# Mutating a minibinder against a Patescibacteria response regulator

The target is a two-component system response regulator from the Patescibacteria group, or possibly one domain of it.

Target sequence: MYKKKILLAEDNQFILRSFKHLLSEQGYEVDTVCDGALVVSIVKEFQPDVLVLDLILPNINGFDILKELRSSKEFDTLPIIVATSLGQNEDKEIVMNLGATDYIIKSQITGKDLVDKITKVLE

Starting minibinder, 91 residues: EEEEEEEEEEITYEEVLKIVEEIYEKYEKFLEVEKDNKDLKEFMKLVINLRKSAKENEDDPEALKFMYRWLKFFKKELEEELEKIKKKLAQ

Modelled complex:
């Protein structure tokens, strides 16, 4: 399979469907997860080429998910784009230091910005 | 000499504002039938803030075009959700 694979970890169904639609239109294979406790297992099973990760998820938050993924050699190079509604500069520094590849604020991005960021981490 | 205006839809900052207002009108109707949709309330903050992003990107036609397409998709989704809820309430 030569389609690039994107996993969206987001629990807001309107955001999830909107992002999935946008990325699917760009030719990506897109899968979703809304429960933070399932993110790592689905990453292992789906083997995405990029993870778009919300910081606020039920059960296990995105900060802890990011830490867990980066604690494994298997996923230390997986592009992880953190997408959140939060805009505090301290959160940005924390996620980048934890190994995030990029950081976006969902309320401030365009659909083009999301597509461009995914394109960039894949090439 | 004046050039003939070609049939080409240009997505401007004003067009993005217009569709955001249309979505907000649908959202207000949604609130009349379902006040406690946390996911929709959170997403509407994103939709409303796109007005700022559209202004900041008013000289970037590709950015405006993506915003508009994204908002058009969401407007359709919101209309479908509202229609489903209205059908349930009519029972």

The target site has a helical part, Gln13 to Gln26, where nonpolar Phe14, Ile15, Phe19 and Leu22 lie among Arg17, Ser18 and His21. Beside it are loop residues Asn12, Ser85 and Lys106 to Thr110, with another helix following at Gly111. The binder meets this surface with helices 2 and 3.

None of these binders has been made or tested, so all structures and binding effects are computed predictions. Each mutant is built on, and compared with, the best design so far, called the parent. Mutations always refer to the binder.

## 1. Asp39Tyr and Leu40Lys

In terms of predicted binding, Asp39Tyr with Leu40Lys is a large step backward. In the parent, both helix 2 residues rest against the target's Phe14, and Asp39 also makes backbone-mediated hydrogen bonds with target Asn12 and Gln13. The mutant cannot be placed reliably, so its contacts are unknown. Either a bulky ring in a snug polar spot or a charge beside Phe14 could be responsible.

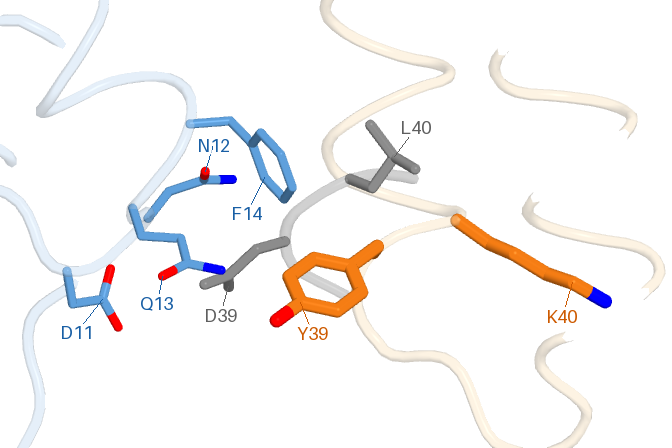
Asp39Tyr and Leu40Lys overlaid on the parent's pose, with old side chains gray, new ones orange, and target Asp11, Asn12, Gln13 and Phe14 blue. The close-ups each come from a single predicted structure, whose polar contacts are dashed; the text follows the consensus of the predictions, so the two can differ.

## 2. Lys76Arg

In the computed comparison, Lys76Arg leaves binding about unchanged. The swap keeps a positive charge on helix 3, and neither side chain makes lasting contact with the target. The parent stays.

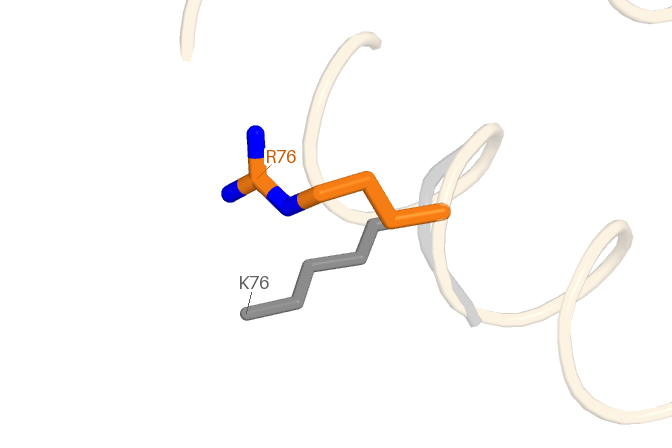
Lys76Arg, with no target residue near enough to draw.

## 3. Leu46Glu and Phe73Ile

With Leu46Glu and Phe73Ile included, the binder is expected to fall far short of the parent. Leu46, on helix 2, originally lies against target Lys106 and Ser107, while Phe73, on helix 3, covers target Ser18 and His21. No dependable complex emerges for the mutant. Adding a charge at one patch and removing a ring at the other may loosen both helices' hold.

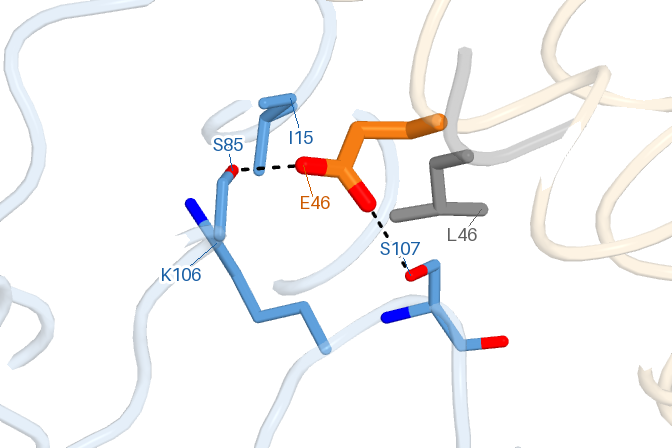
Leu46Glu with target Ile15, Ser85, Lys106 and Ser107.

## 4. Leu46Thr and Phe73Glu

For modelled binding, Leu46Thr with Phe73Glu is a major setback. The hydrophobic side chains that met the target's Lys106 loop and His21 both become smaller and more polar, and the binder's placement becomes uncertain. Lost packing is a plausible cause, though the two mutations cannot be judged separately.

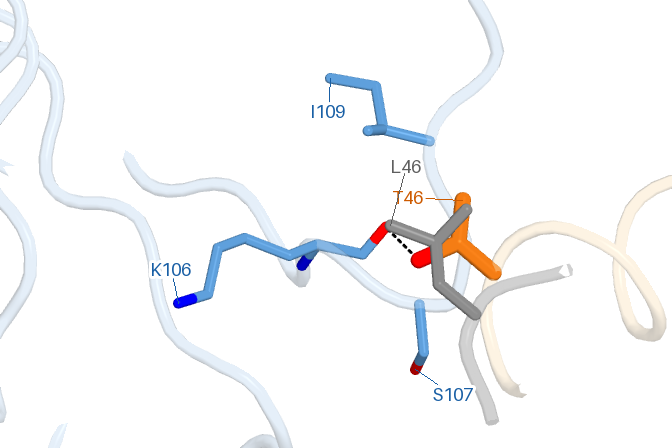
Leu46Thr with target Lys106, Ser107 and Ile109.

## 5. Glu42Asn and Phe74Tyr

Glu42Asn with Phe74Tyr is predicted to weaken binding greatly. The parent's Glu42, on helix 2, hydrogen bonds to target Asn12 and Ser85, and its Phe74, on helix 3, touches target Phe14. With no trustworthy mutant pose, we can only suggest that asparagine is too short to reach those partners, or that tyrosine's hydroxyl fits poorly in a nonpolar spot.

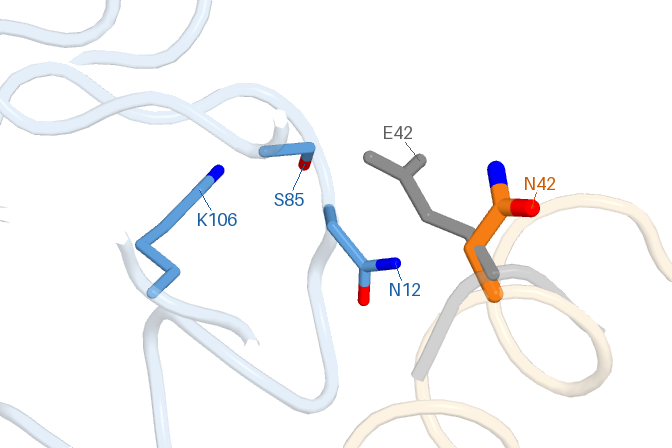
Glu42Asn with target Asn12, Ser85 and Lys106.

## 6. Leu46Met and Leu50Phe

Carrying Leu46Met and Leu50Phe, the binder is expected to track the parent closely. Methionine keeps leucine's contacts with target Lys106 and Ser107, as suits a flexible hydrophobic chain of similar size. Further along helix 2, position 50 only grazes target Ile109 with either side chain. Neither mutation is kept.

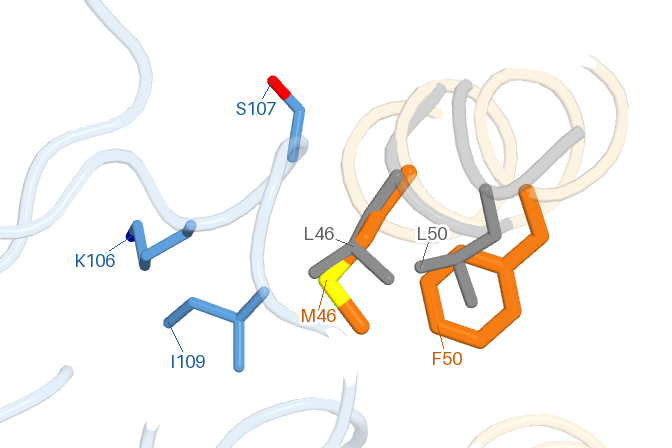
Leu46Met and Leu50Phe with target Lys106, Ser107 and Ile109.

## 7. Phe66Leu and Glu81Lys

In terms of computed binding, Phe66Leu with Glu81Lys is a step backward. Both sit on helix 3. Leu66 still reaches target Leu22, Gly111 and Lys112, and Lys81 still touches target Phe14, but the salt bridge to target Arg17 is gone. Binder Trp70 also loses its hydrogen bond to target Ser18. Charge reversal beside an arginine is a likely cost, although the smaller residue at 66 may contribute.

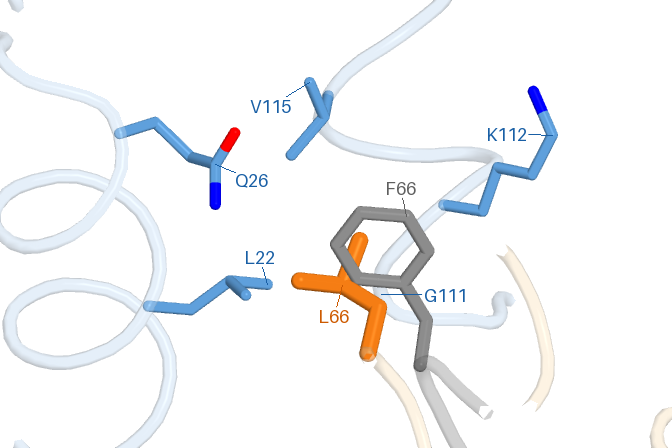
Phe66Leu with target Leu22, Gln26, Gly111, Lys112 and Val115.

## 8. Trp70Tyr and Phe73Ser

The prediction for Trp70Tyr with Phe73Ser is much weaker binding. From helix 3, the parent's Trp70 spans target Ser18, Phe19, Thr110 and Gly111, and hydrogen bonds to Ser18. The mutant has no convincing docked position. Tyrosine may be too small to bridge that gap, and serine can hardly replace a ring against target His21.

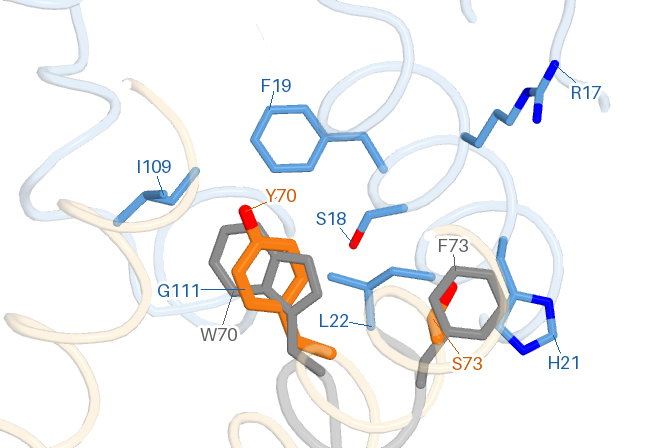
Trp70Tyr and Phe73Ser with target Arg17, Ser18, Phe19, His21, Leu22, Ile109 and Gly111.

## 9. Leu40Asn and Glu81Arg

With Leu40Asn and Glu81Arg, the binder is expected to underperform the parent badly. Both original residues touch target Phe14, and Glu81 pairs with target Arg17. The new contacts cannot be read reliably, but asparagine offers the ring less nonpolar surface, and arginine would put like charges together.

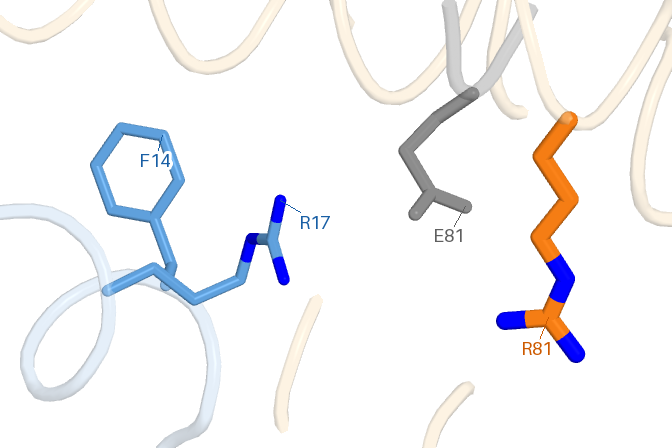
Glu81Arg with target Phe14 and Arg17.

## 10. Phe43Tyr and Leu46Asp

For predicted binding, Phe43Tyr with Leu46Asp is a loss. On helix 2, Tyr43 keeps the packing against target Phe14 and Ile15, and hydrogen bonds to target Ser18 where phenylalanine simply touched it. Asp46 holds target Ser107 but lets go of Lys106. Meanwhile, binder Trp70 loses its bond to Ser18, and binder Glu42 its bond to target Ser85. The new hydrogen bond may merely displace an old one while packing suffers.

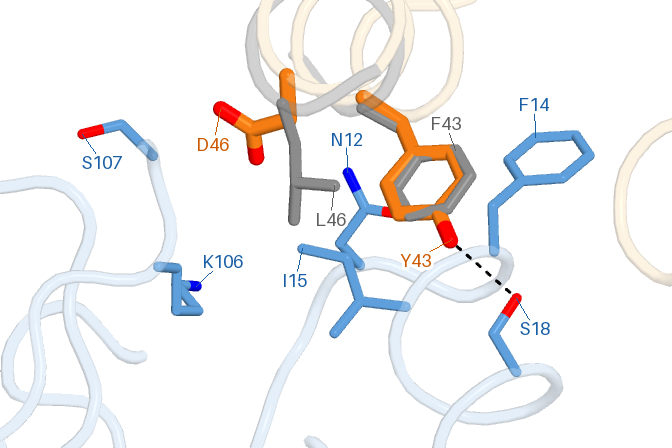
Phe43Tyr and Leu46Asp with target Asn12, Phe14, Ile15, Ser18, Lys106 and Ser107.

## 11. Leu40Ile and Trp70Tyr

Leu40Ile with Trp70Tyr is computed to weaken binding sharply. Both swaps look conservative, yet no reliable complex results. Isoleucine changes the shape presented to target Phe14, and tyrosine shrinks the ring lying between target Phe19 and Thr110. Both mutants containing Trp70Tyr fare poorly, which casts suspicion on it without isolating it.

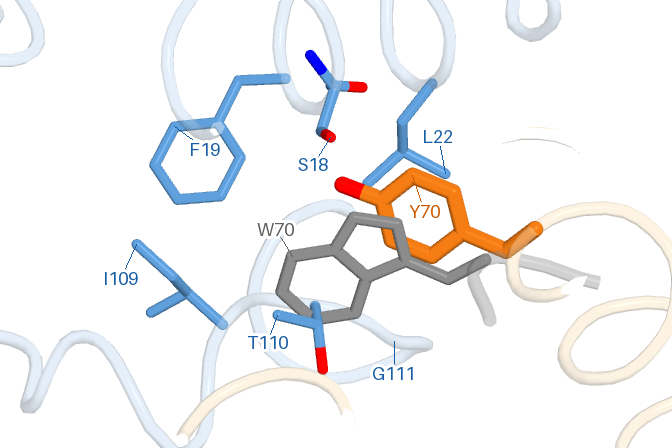
Trp70Tyr with target Ser18, Phe19, Leu22, Ile109, Thr110 and Gly111.

## 12. Phe43Ile and Phe73Gln

A binder containing Phe43Ile and Phe73Gln is expected to trail far behind the parent. Together, the original rings cover Phe14, Ile15, Ser18 and His21 along the target helix. The mutant's position is unresolved, but removing both broad faces probably costs too much packing.

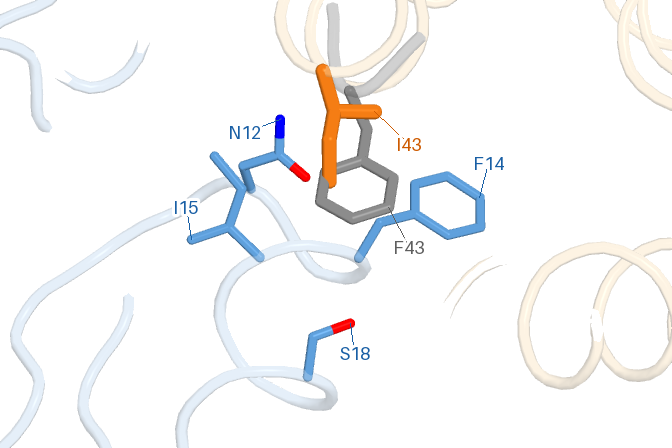
Phe43Ile with target Asn12, Phe14, Ile15 and Ser18.

## 13. Asn49Tyr

In terms of predicted binding, Asn49Tyr is a large improvement. On helix 2, asparagine touched target Ser107, whereas tyrosine lies against target Gln108 and Ile109. Its longer, flatter side chain seems better suited to covering this loop.

The wider interface adjusts too. Binder Trp70 shifts its hydrogen bond to the backbone of target Ser18 and gains contact with target Leu22, while binder Phe73 reaches target Arg17. Hydrogen bonds from binder Asp39 to target Gln13 and from binder Glu42 to target Asn12 disappear, apparently an affordable price. This mutant becomes the parent.

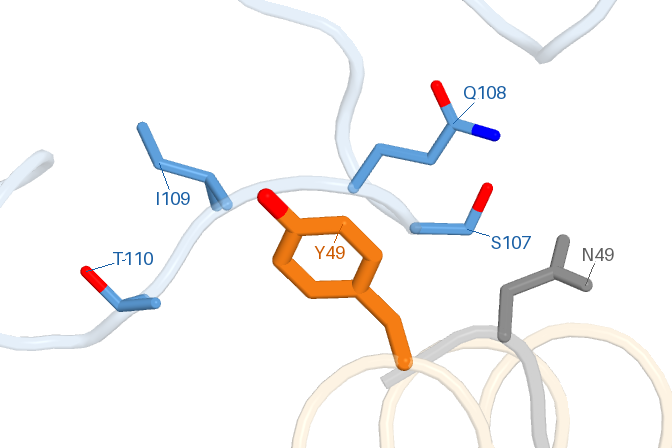
Asn49Tyr with target Ser107, Gln108, Ile109 and Thr110.

## 14. Phe74Met and Leu78Met

Phe74Met with Leu78Met is predicted to strengthen binding. The local contacts on helix 3 do little to explain why: position 74 now meets target Ser18 with either residue, and Met78 only brushes target Phe14, where leucine sat firmly. However, binder Glu42 gains packing against target Ile15 and Ser85 and a salt bridge to target Lys106. Perhaps the flexible methionines let the helices settle differently. Both are carried forward.

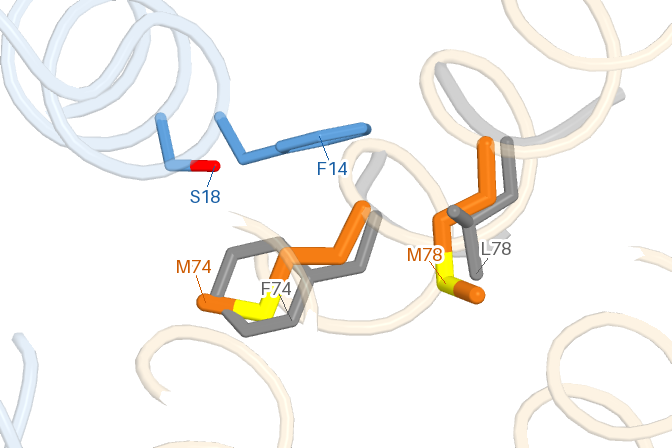
Phe74Met and Leu78Met with target Phe14 and Ser18.

## 15. Lys76Arg

With Lys76Arg added, the binder is expected to stay level with the current parent. Again, neither side chain engages the target consistently. Binder Glu42 loses its packing against target Ser85 at no evident cost, and Lys76 stays.

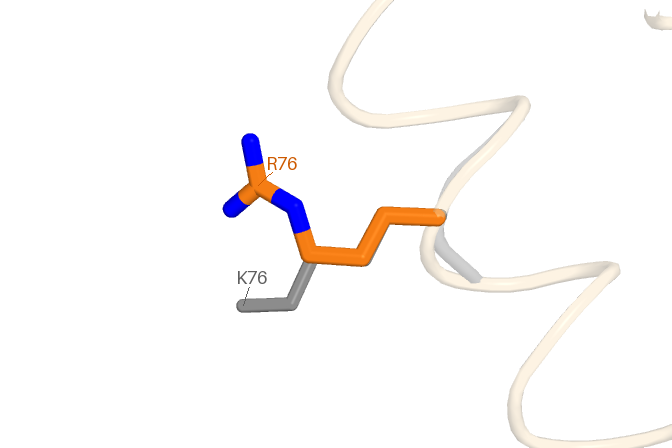
Lys76Arg, with no target residue within drawing range.

## 16. Glu42Gln and Glu77Ala

For modelled binding, Glu42Gln with Glu77Ala is a step forward. Gln42 keeps the hydrogen bond to target Asn12, trades the salt bridge with target Lys106 for a hydrogen bond, and stops touching target Ile15 and Ser85. On helix 3, Ala77 rests against target Arg17 where glutamate formed a salt bridge, and binder Glu80 now pairs with that arginine.

Binder Glu81 also gains contact with target Gln13, while binder Phe30, Phe66 and Met74 lose touch with target Phe14, Gln26 and Ser18, respectively. Alanine may give Arg17 room to reach another acidic partner, but neither mutation can claim the gain alone. Both join the parent.

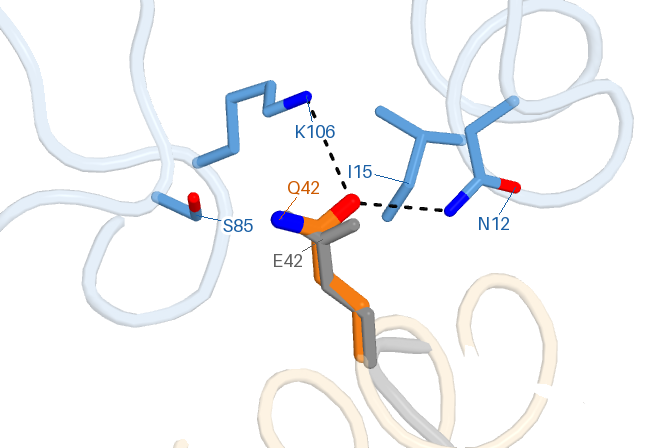
Glu42Gln with target Asn12, Ile15, Ser85 and Lys106.

## 17. Leu46Ile

Leu46Ile is computed to weaken binding severely. Leucine lay against target Ser107, whereas isoleucine meets target Ile15 and Lys106. Binder Gln42 switches a hydrogen bond from target Lys106 to Ser85 and touches Ile15. Binder Phe73 gains contact with target Glu25, but binder Trp70 loses its bond to the target's Ser18 backbone. Branching next to the helix backbone may disturb the fit, an idea consistent with the earlier threonine and methionine mutants. Leu46 stays.

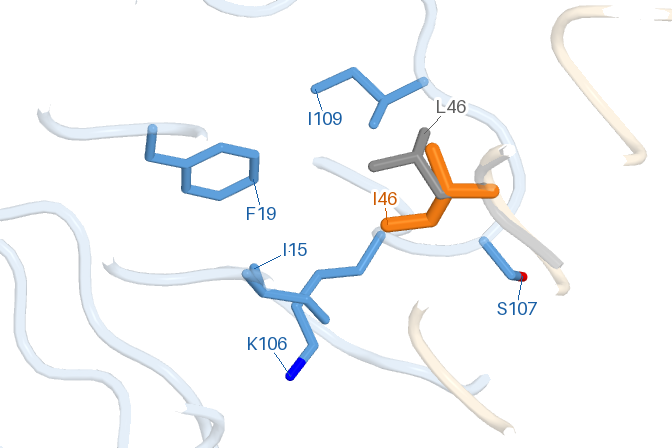
Leu46Ile with target Ile15, Phe19, Lys106, Ser107 and Ile109.

## The best design and what the target wants

Mutant 16 is the best overall. It carries Glu42Gln, Asn49Tyr, Phe74Met, Glu77Ala and Leu78Met, has a confidently modelled interface, and is predicted to bind far better than the starting design.

Final sequence: EEEEEEEEEEITYEEVLKIVEEIYEKYEKFLEVEKDNKDLKQFMKLVIYLRKSAKENEDDPEALKFMYRWLKFMKKAMEEELEKIKKKLAQ

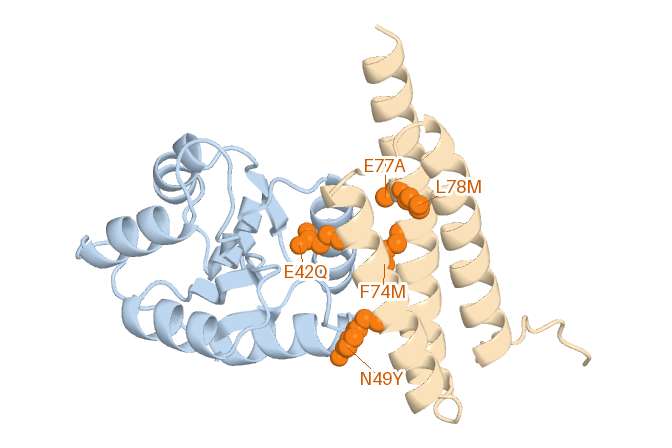
The final complex, with the target pale blue, the binder pale orange and side chains that differ from the start as orange spheres.

The predictions favor a broad hydrophobic face on the binder: Leu40 and Phe43 around target Phe14, Phe73 over target Ser18 and His21, and Phe66 and Trp70 bridging target Leu22 and Gly111. Evidence for these comes from paired mutations. The clearest single preference is for tyrosine at binder position 49, against the target's Gln108 and Ile109. At binder position 46, leucine is favored and methionine appears tolerated, while methionines at 74 and 78 help as a pair.

Around that face, the predictions favor polar partners: binder Asp39 and Gln42 for target Asn12, with Gln42 also reaching target Lys106, and acidic binder Glu80 and Glu81 for target Arg17, beside a small residue at 77. They argue against shrinking the central aromatics, placing a positive charge at 81, making 40 or 46 polar, or branching next to the backbone at 46.